# Designing a minibinder against an antibiotic biosynthesis monooxygenase

The target is an antibiotic biosynthesis monooxygenase from Actinomycetes.

Target sequence: MSDTLSAVPEPDEAKDRRQAASPKEYPGPIVFTVRLRARPDKIEAAERALEKIAGPIRANPDCLEFRVFQDRENPHLFTLLEHWVSVQAVTTHGQRDYMAEYMATKHLIFEDMSGEPVQEIHPLNAAPRAERQPGHGQRR

Starting binder design: MFFNFSAEEMREVIEELKELYKKFFDKSPPTKEEIDDAFDEFEELFDNGNYEEAFMVFLRLLFIFYS

Predicted structure:
Amino acid sequence: MSDTLSAVPEPDEAKDRRQAASPKEYPGPIVFTVRLRARPDKIEAAERALEKIAGPIRANPDCLEFRVFQDRENPHLFTLLEHWVSVQAVTTHGQRDYMAEYMATKHLIFEDMSGEPVQEIHPLNAAPRAERQPGHGQRR
Amino acid sequence: MFFNFSAEEMREVIEELKELYKKFFDKSPPTKEEIDDAFDEFEELFDNGNYEEAFMVFLRLLFIFYS
Repeated sequence: MSDTLSAVPEPDEAKDRRQAASPKEYPGPIVFTVRLRARPDKIEAAERALEKIAGPIRANPDCLEFRVFQDRENPHLFTLLEHWVSVQAVTTHGQRDYMAEYMATKHLIFEDMSGEPVQEIHPLNAAPRAERQPGHGQRR
Repeated sequence: MFFNFSAEEMREVIEELKELYKKFFDKSPPTKEEIDDAFDEFEELFDNGNYEEAFMVFLRLLFIFYS
């Protein structure tokens, strides 16, 4: 459901298509979430580590969006929302020098990590601005 | 419009992720078992020629390590 090609096609057709490149819906932008849980005494270290990489990640021209959320009730829990121009952009980003320290230390900071590709189900035109609504619904 | 992430490219990246895992993550507690299981799942699917399913496991590993 979250992937455009996550559902398995008919079994006989799936075999004929396995020689082709990976699913075509992934050559364009990919959106995914990452869930991280900081080790018991590592909440501040996790906050600093994610803050340190967020700037360079967002400056990467292949990164369309990078957002970091911390759970309101359990501050050990972090959720990342990432939007990249391609899967290859993600692989290249992980190999950049701005990720090197994070890659070498994240296992000391986080005890649980997972990620899943997702699909936005209501891609919105940004929320209407207040001054842009005077002609809508208000006078009718 | 060509999707250019081939089975060969998946293999190359997976080997890099395994090296990172061995170098930095092998001392991880419970998360280690889940990551080991994901690598095993990838290998089983890849070895059986189930490249579309292997690609989905590959993405999970990619997101874990590179984010």

The structures and the changes in binding described here are computed by a model that judges predicted interfaces; none of them is measured.

## Helix 1 and the loop that follows it

Step 1 applies p.Glu16Leu + p.Phe24Trp + p.Leu62Ser to the starting design, which serves as the first template. The result ranks far worse, and the template stays. In the template, Glu16 on helix 1 hydrogen-bonds to target Gln95, Phe24 in the following loop packs against target Ala104 and His107, and Leu62 on helix 3 covers target Val90 and Thr91. The variant has no reliable predicted placement, so its new contacts cannot be read. Leucine cannot replace glutamate's side-chain hydrogen bond, and serine offers little greasy surface; either may contribute.

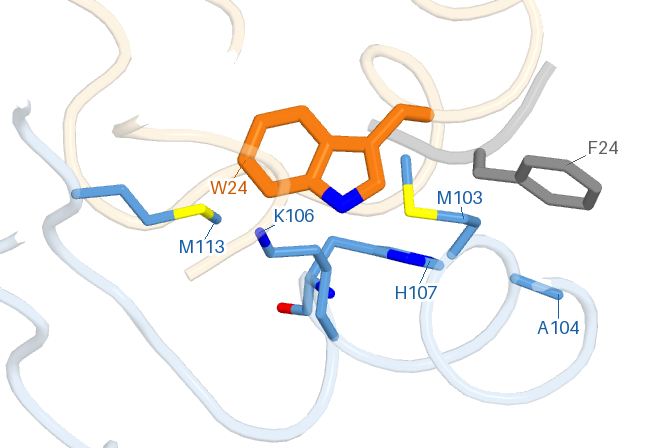
Close-up of p.Phe24Trp, with the variant laid onto the earlier design's pose: old side chain gray, new one orange, and target residues Met103, Ala104, Lys106, His107 and Met113 blue. Only one of the repeated predictions is pictured each time, with dashes for its possible hydrogen bonds; only those that persist from model to model count as bonds in the text.

Step 2 makes p.Asn4Gly in the N-terminal loop. The variant ranks level with the template, which is kept. Asn4 only grazes target Gln88, whereas Gly4 makes a backbone hydrogen bond to it. That extra bond seems to carry little weight in the prediction.

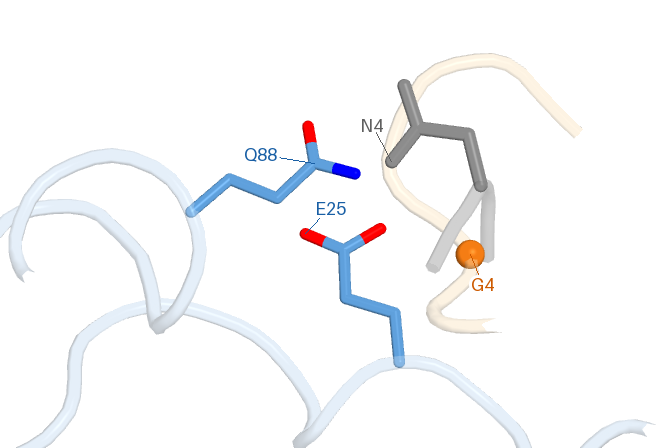
Close-up of p.Asn4Gly near target residues Glu25 and Gln88.

Step 3 combines p.Glu16Leu + p.Glu34Asp + p.Arg60Glu. The modelled interface deteriorates severely, so the template is unchanged. The edits remove the Glu16 bond to target Gln95, keep a negative charge at position 34 on helix 2, near target Asp112, and reverse the charge at position 60 on helix 3, where arginine packs against target Glu116. Again no dependable pose emerges. Placing glutamate near Glu116 could add repulsion, but the three edits cannot be separated.

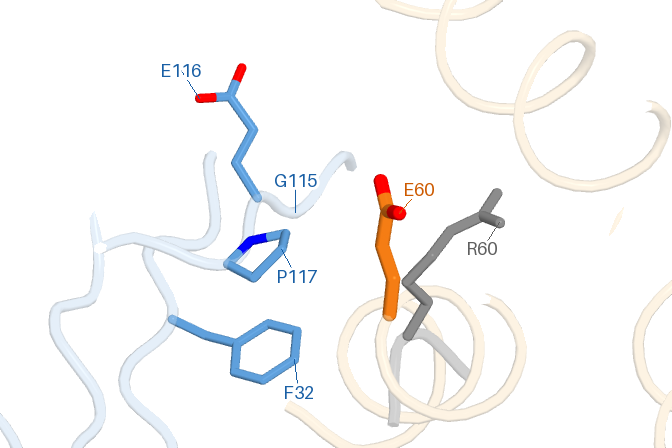
Close-up of p.Arg60Glu near target residues Phe32, Gly115, Glu116 and Pro117.

Step 4 brings together p.Glu9Arg + p.Glu16Ser + p.Phe24Met. This variant is expected to be a far weaker binder, and the template stands. Glu9 on helix 1 has only a faint contact with target Gln88, while Glu16 and Phe24 hold the Gln95 and Ala104/His107 contacts already described. With no trustworthy pose for the variant, the contacts cannot show which edit matters. Serine is polar but shorter than glutamate, so it may not reach Gln95.

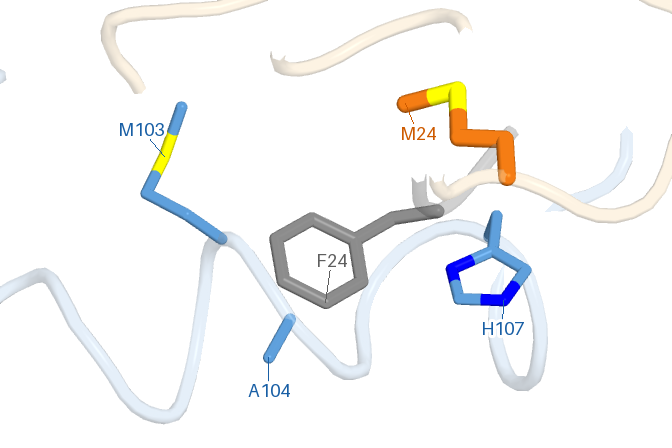
Close-up of p.Phe24Met, with the variant laid onto the earlier design's pose, near target residues Met103, Ala104 and His107.

## The N-terminal loop, helix 2 and helix 3

Step 5 joins p.Phe3Asn + p.Phe5Leu + p.Thr31Val. The combination ranks better and becomes the new template. Phe3, in the N-terminal loop, has no lasting target contact; Asn3 lightly touches target Tyr26, Pro27 and Gly28. Leu5 keeps the packing on target Val87 and Gln88 but gives up Thr91. Val31, at the start of helix 2, still packs on target Asp112. Nearby, binder Pro30 gains contact with target His107 and Met113. A polar residue may suit position 3 better than an idle aromatic ring, though the gain belongs to the set.

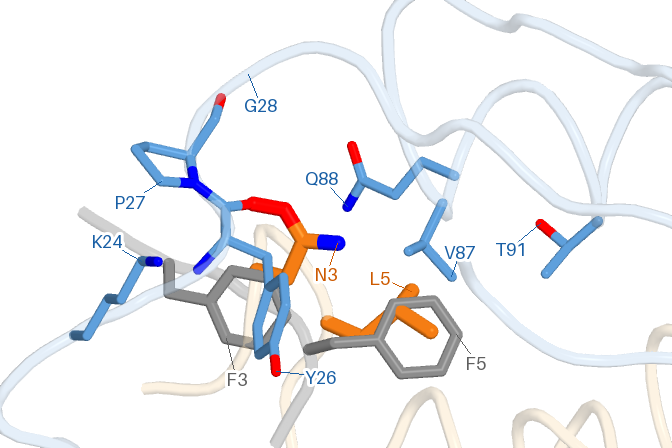
Close-up of p.Phe5Leu and p.Phe3Asn near target residues Lys24, Tyr26, Pro27, Gly28, Val87, Gln88 and Thr91.

Step 6 tests p.Phe25Ile + p.Phe63Tyr + p.Phe65Trp. It ranks worse than the template, which is retained. Ile25, in the loop after helix 1, loses the phenylalanine's packing on target Lys106 and His107. On helix 3, Tyr63 keeps target Phe32 and Pro117 but drops Gly115 and Glu116, and Trp65 newly packs on Met113. The binder also shifts, and Phe24 loses its backbone hydrogen bond to His107. The smaller, non-aromatic side chain at position 25 may cost contact, but the effects remain entangled.

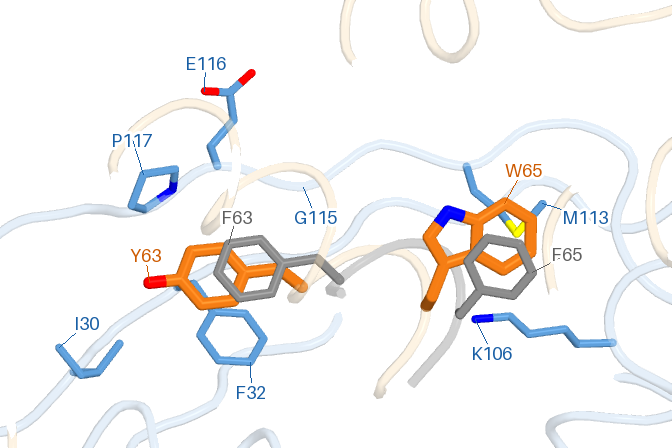
Close-up of p.Phe63Tyr and p.Phe65Trp near target residues Ile30, Phe32, Lys106, Met113, Gly115, Glu116 and Pro117.

Step 7 introduces p.Phe24Leu + p.Phe65Ile + p.Tyr66His. The outcome is a much lower rank, and the template carries on. Leu24 keeps the backbone bond to target His107 but loses packing on Ala104. Ile65 gains a backbone bond to Lys106. At the end of helix 3, Tyr66 packs on target Thr91, Gly94, Gln95 and Met103; His66 keeps only Gly94 and the backbone bond to His93. Histidine is smaller and more polar than tyrosine, a plausible part of the loss.

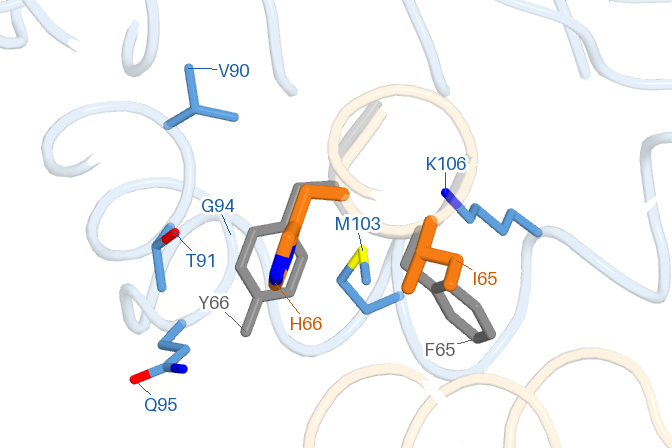
Close-up of p.Tyr66His and p.Phe65Ile near target residues Val90, Thr91, Gly94, Gln95, Met103 and Lys106.

Step 8 contains p.Phe2Ile + p.Val13Ile + p.Phe24Ile + p.Tyr51Met. The design is expected to lose a great deal of affinity, leaving the template in place. Positions 2, in the N-terminal loop, and 51, on helix 3, have no steady target contact before or after. Ile13 on helix 1 still packs on target Thr91. Ile24 exchanges Ala104 and its backbone bond for packing on His107, while neighboring Phe25 releases Lys106 and His107. Losing the aromatic ring at 24 may loosen this loop, but four edits changed together.

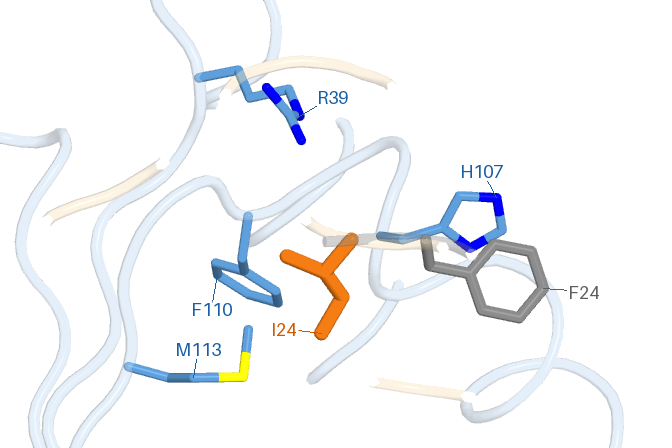
Close-up of p.Phe24Ile, with the old binder laid onto the new pose, near target residues Arg39, His107, Phe110 and Met113.

Step 9 is p.Phe63Thr on helix 3. Its rank is essentially unchanged, and the template is kept. Phe63 packs on target Phe32, Gly115, Glu116 and Pro117. Thr63 touches Phe32, Val34 and Gly115, and its side chain hydrogen-bonds to the backbone of Gly115. That polar contact may compensate for the smaller nonpolar surface.

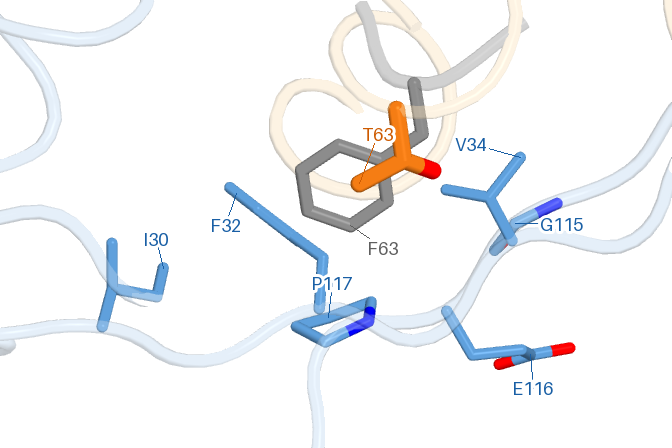
Close-up of p.Phe63Thr near target residues Ile30, Phe32, Val34, Gly115, Glu116 and Pro117.

## Helix 1 at Thr91 and the two chain ends

Step 10 makes p.Val13Tyr on helix 1. It ranks worse, so the template does not change. Both valine and tyrosine pack on target Thr91, and Phe24 even gains contact with target Met103 and His107, while Ser28 loses a backbone bond to Arg39. The contacts do not clearly explain the drop; the much larger side chain may simply fit poorly.

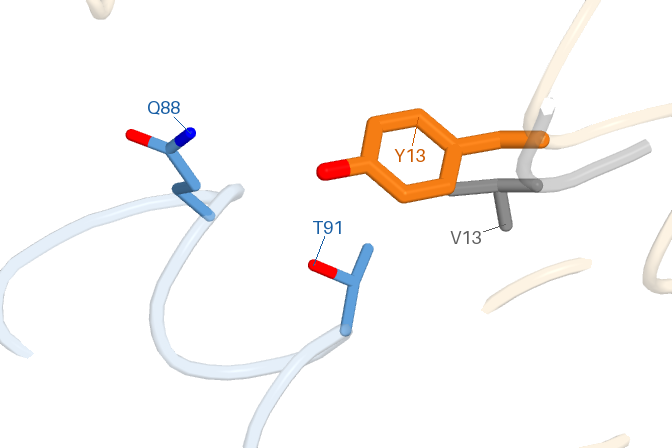
Close-up of p.Val13Tyr near target residues Gln88 and Thr91.

Step 11 applies p.Asn4Gly + p.Asp26Gly + p.Pro30Lys + p.Ser67Gly. The modelled interface improves, and this design becomes the template. Gly4 has only light contact with target Glu25 and Gln88, and position 26, in the loop after helix 1, touches nothing steadily before or after. Lys30 gives up proline's packing on target His107, Glu111 and Met113. At the C-terminal end, Gly67 loses serine's hydrogen bonds to Glu82, Tyr102 and Lys106, though Phe65 gains a backbone bond to Lys106. These contacts do not account for the gain, which can only be credited to the group.

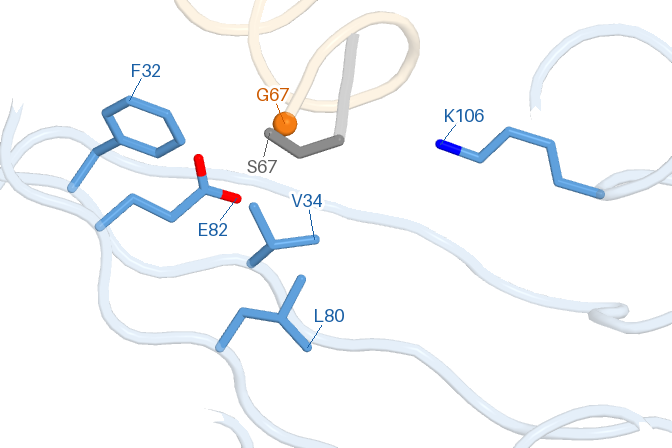
Close-up of p.Ser67Gly near target residues Phe32, Val34, Leu80, Glu82 and Lys106.

## The loop between helices 1 and 2

Step 12 makes p.Phe25Glu. The variant ranks better and replaces the template. Phe25 packs on target Lys106, His107 and Met113; Glu25 instead makes a backbone hydrogen bond to His107. Around it, Gly26 gains a backbone bond to Arg39, Lys27 packs on His107, and the Ser28 side chain bonds to the backbone of Glu111. Phe24 loses its Ala104 packing and its own bond to His107. A negative charge may suit the neighborhood of basic Lys106, although no salt bridge is seen.

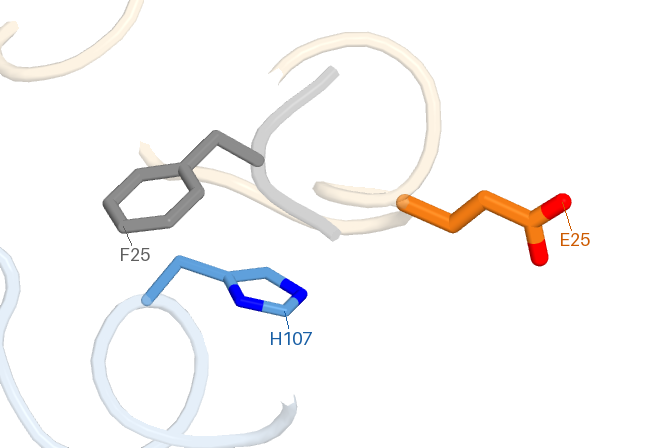
Close-up of p.Phe25Glu, with the old binder laid onto the new pose, near target residue His107.

Step 13 changes the same loop with p.Lys27Tyr. The prediction is a tie, and the template remains. Lysine packs on target His107; tyrosine does so too and adds Met113. Lys30 gains a salt bridge with target Asp112, but Val31 loses Glu111 and Met113. These gains and losses may roughly cancel.

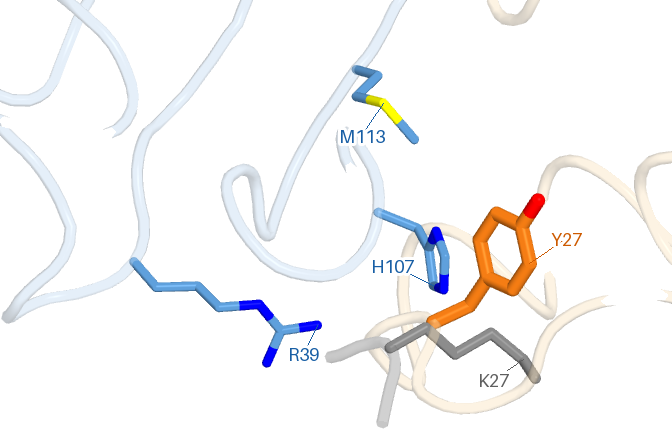
Close-up of p.Lys27Tyr near target residues Arg39, His107 and Met113.

## Helix 1 at Met103, and its neighbors

Step 14 makes p.Leu20Tyr on helix 1. It ranks far below the template, which is kept. Leucine and tyrosine both pack on target Met103, but the variant loses the Gly26 bond to Arg39, the Lys27 packing on His107 and the Ser28 bond to Glu111. The bulkier, more polar tyrosine may disturb how the adjoining loop sits.

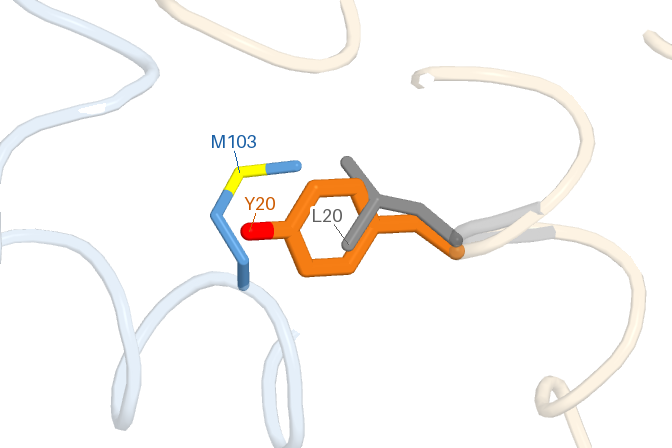
Close-up of p.Leu20Tyr near target residue Met103.

Step 15 combines p.Lys23Glu + p.Glu41Lys + p.Arg60Pro. The set is expected to reduce affinity, and the template stays. Glu23, near the end of helix 1, packs on target His107, which Lys23 merely brushes. Position 41 on helix 2 has no steady contact either way. Pro60 on helix 3 has only light contact with Gly115 and Pro117, much as arginine has with Gly115 and Glu116. Val31 loses Glu111 and Met113. Proline tends to disrupt helices, a possible cause that this combination cannot isolate.

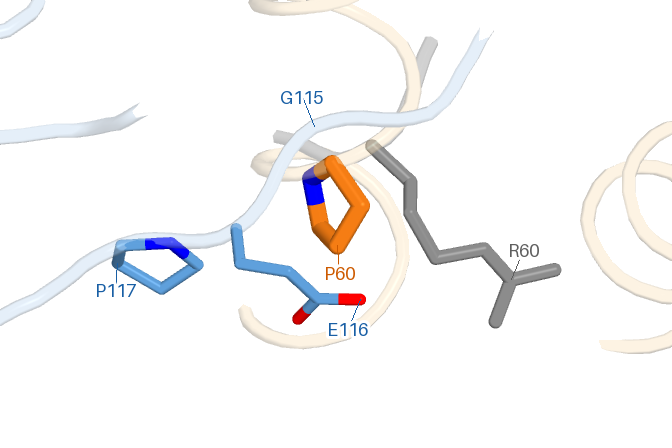
Close-up of p.Arg60Pro near target residues Gly115, Glu116 and Pro117.

Step 16 makes p.Phe24Met in the loop after helix 1. It ranks about equal to the template, which is not replaced. Both side chains pack on target His107, so methionine's flexible nonpolar chain may be an adequate substitute for the ring.

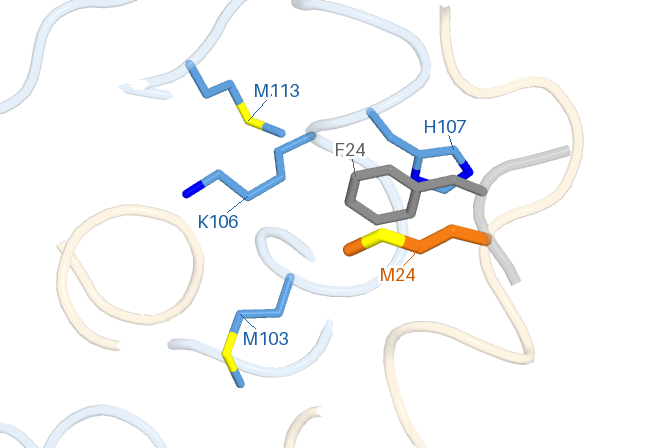
Close-up of p.Phe24Met near target residues Met103, Lys106, His107 and Met113.

The overall best is therefore the design from step 12, predicted to be far better than the starting one.

Final binder design: MFNGLSAEEMREVIEELKELYKKFEGKSPKVKEEIDDAFDEFEELFDNGNYEEAFMVFLRLLFIFYG

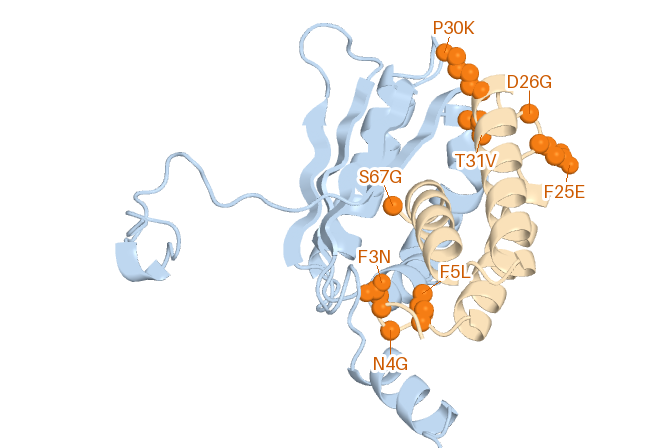
The whole final complex, with the target pale blue, the binder pale orange, and the side chains that differ from the start shown as orange spheres.

## What this target wants from a binder

The predictions favor a largely nonpolar helix 3. Phe55, Leu59 and Leu62 cover target Tyr26, Ile30, Val87, Val90 and Thr91, while Phe63 and Ile64 reach the stretch from Met113 to Pro117. Position 63 accepts phenylalanine or threonine about equally. Tyr66 makes broad contact around Thr91 to Gln95 and Met103; histidine there appears only in a losing combination, so its own cost is unproven.

Helix 1 is predicted to need compact nonpolar side chains: valine at 13 and leucine at 20, with tyrosine disfavored at both. Glu16, bonded to Gln95, is prudent to keep, since every set replacing it falls sharply, though never in isolation.

In the loop beside His107, glutamate is favored over phenylalanine at 25, lysine and tyrosine tie at 27, and phenylalanine and methionine tie at 24 in the latest template. Tryptophan, leucine and isoleucine at 24 occur only in losing sets. Asn3, Leu5 and Val31 are favored as a group, as are Gly4, Gly26, Lys30 and Gly67. At position 60, it seems sensible to avoid glutamate near Glu116 and proline within the helix, but neither has been tested alone.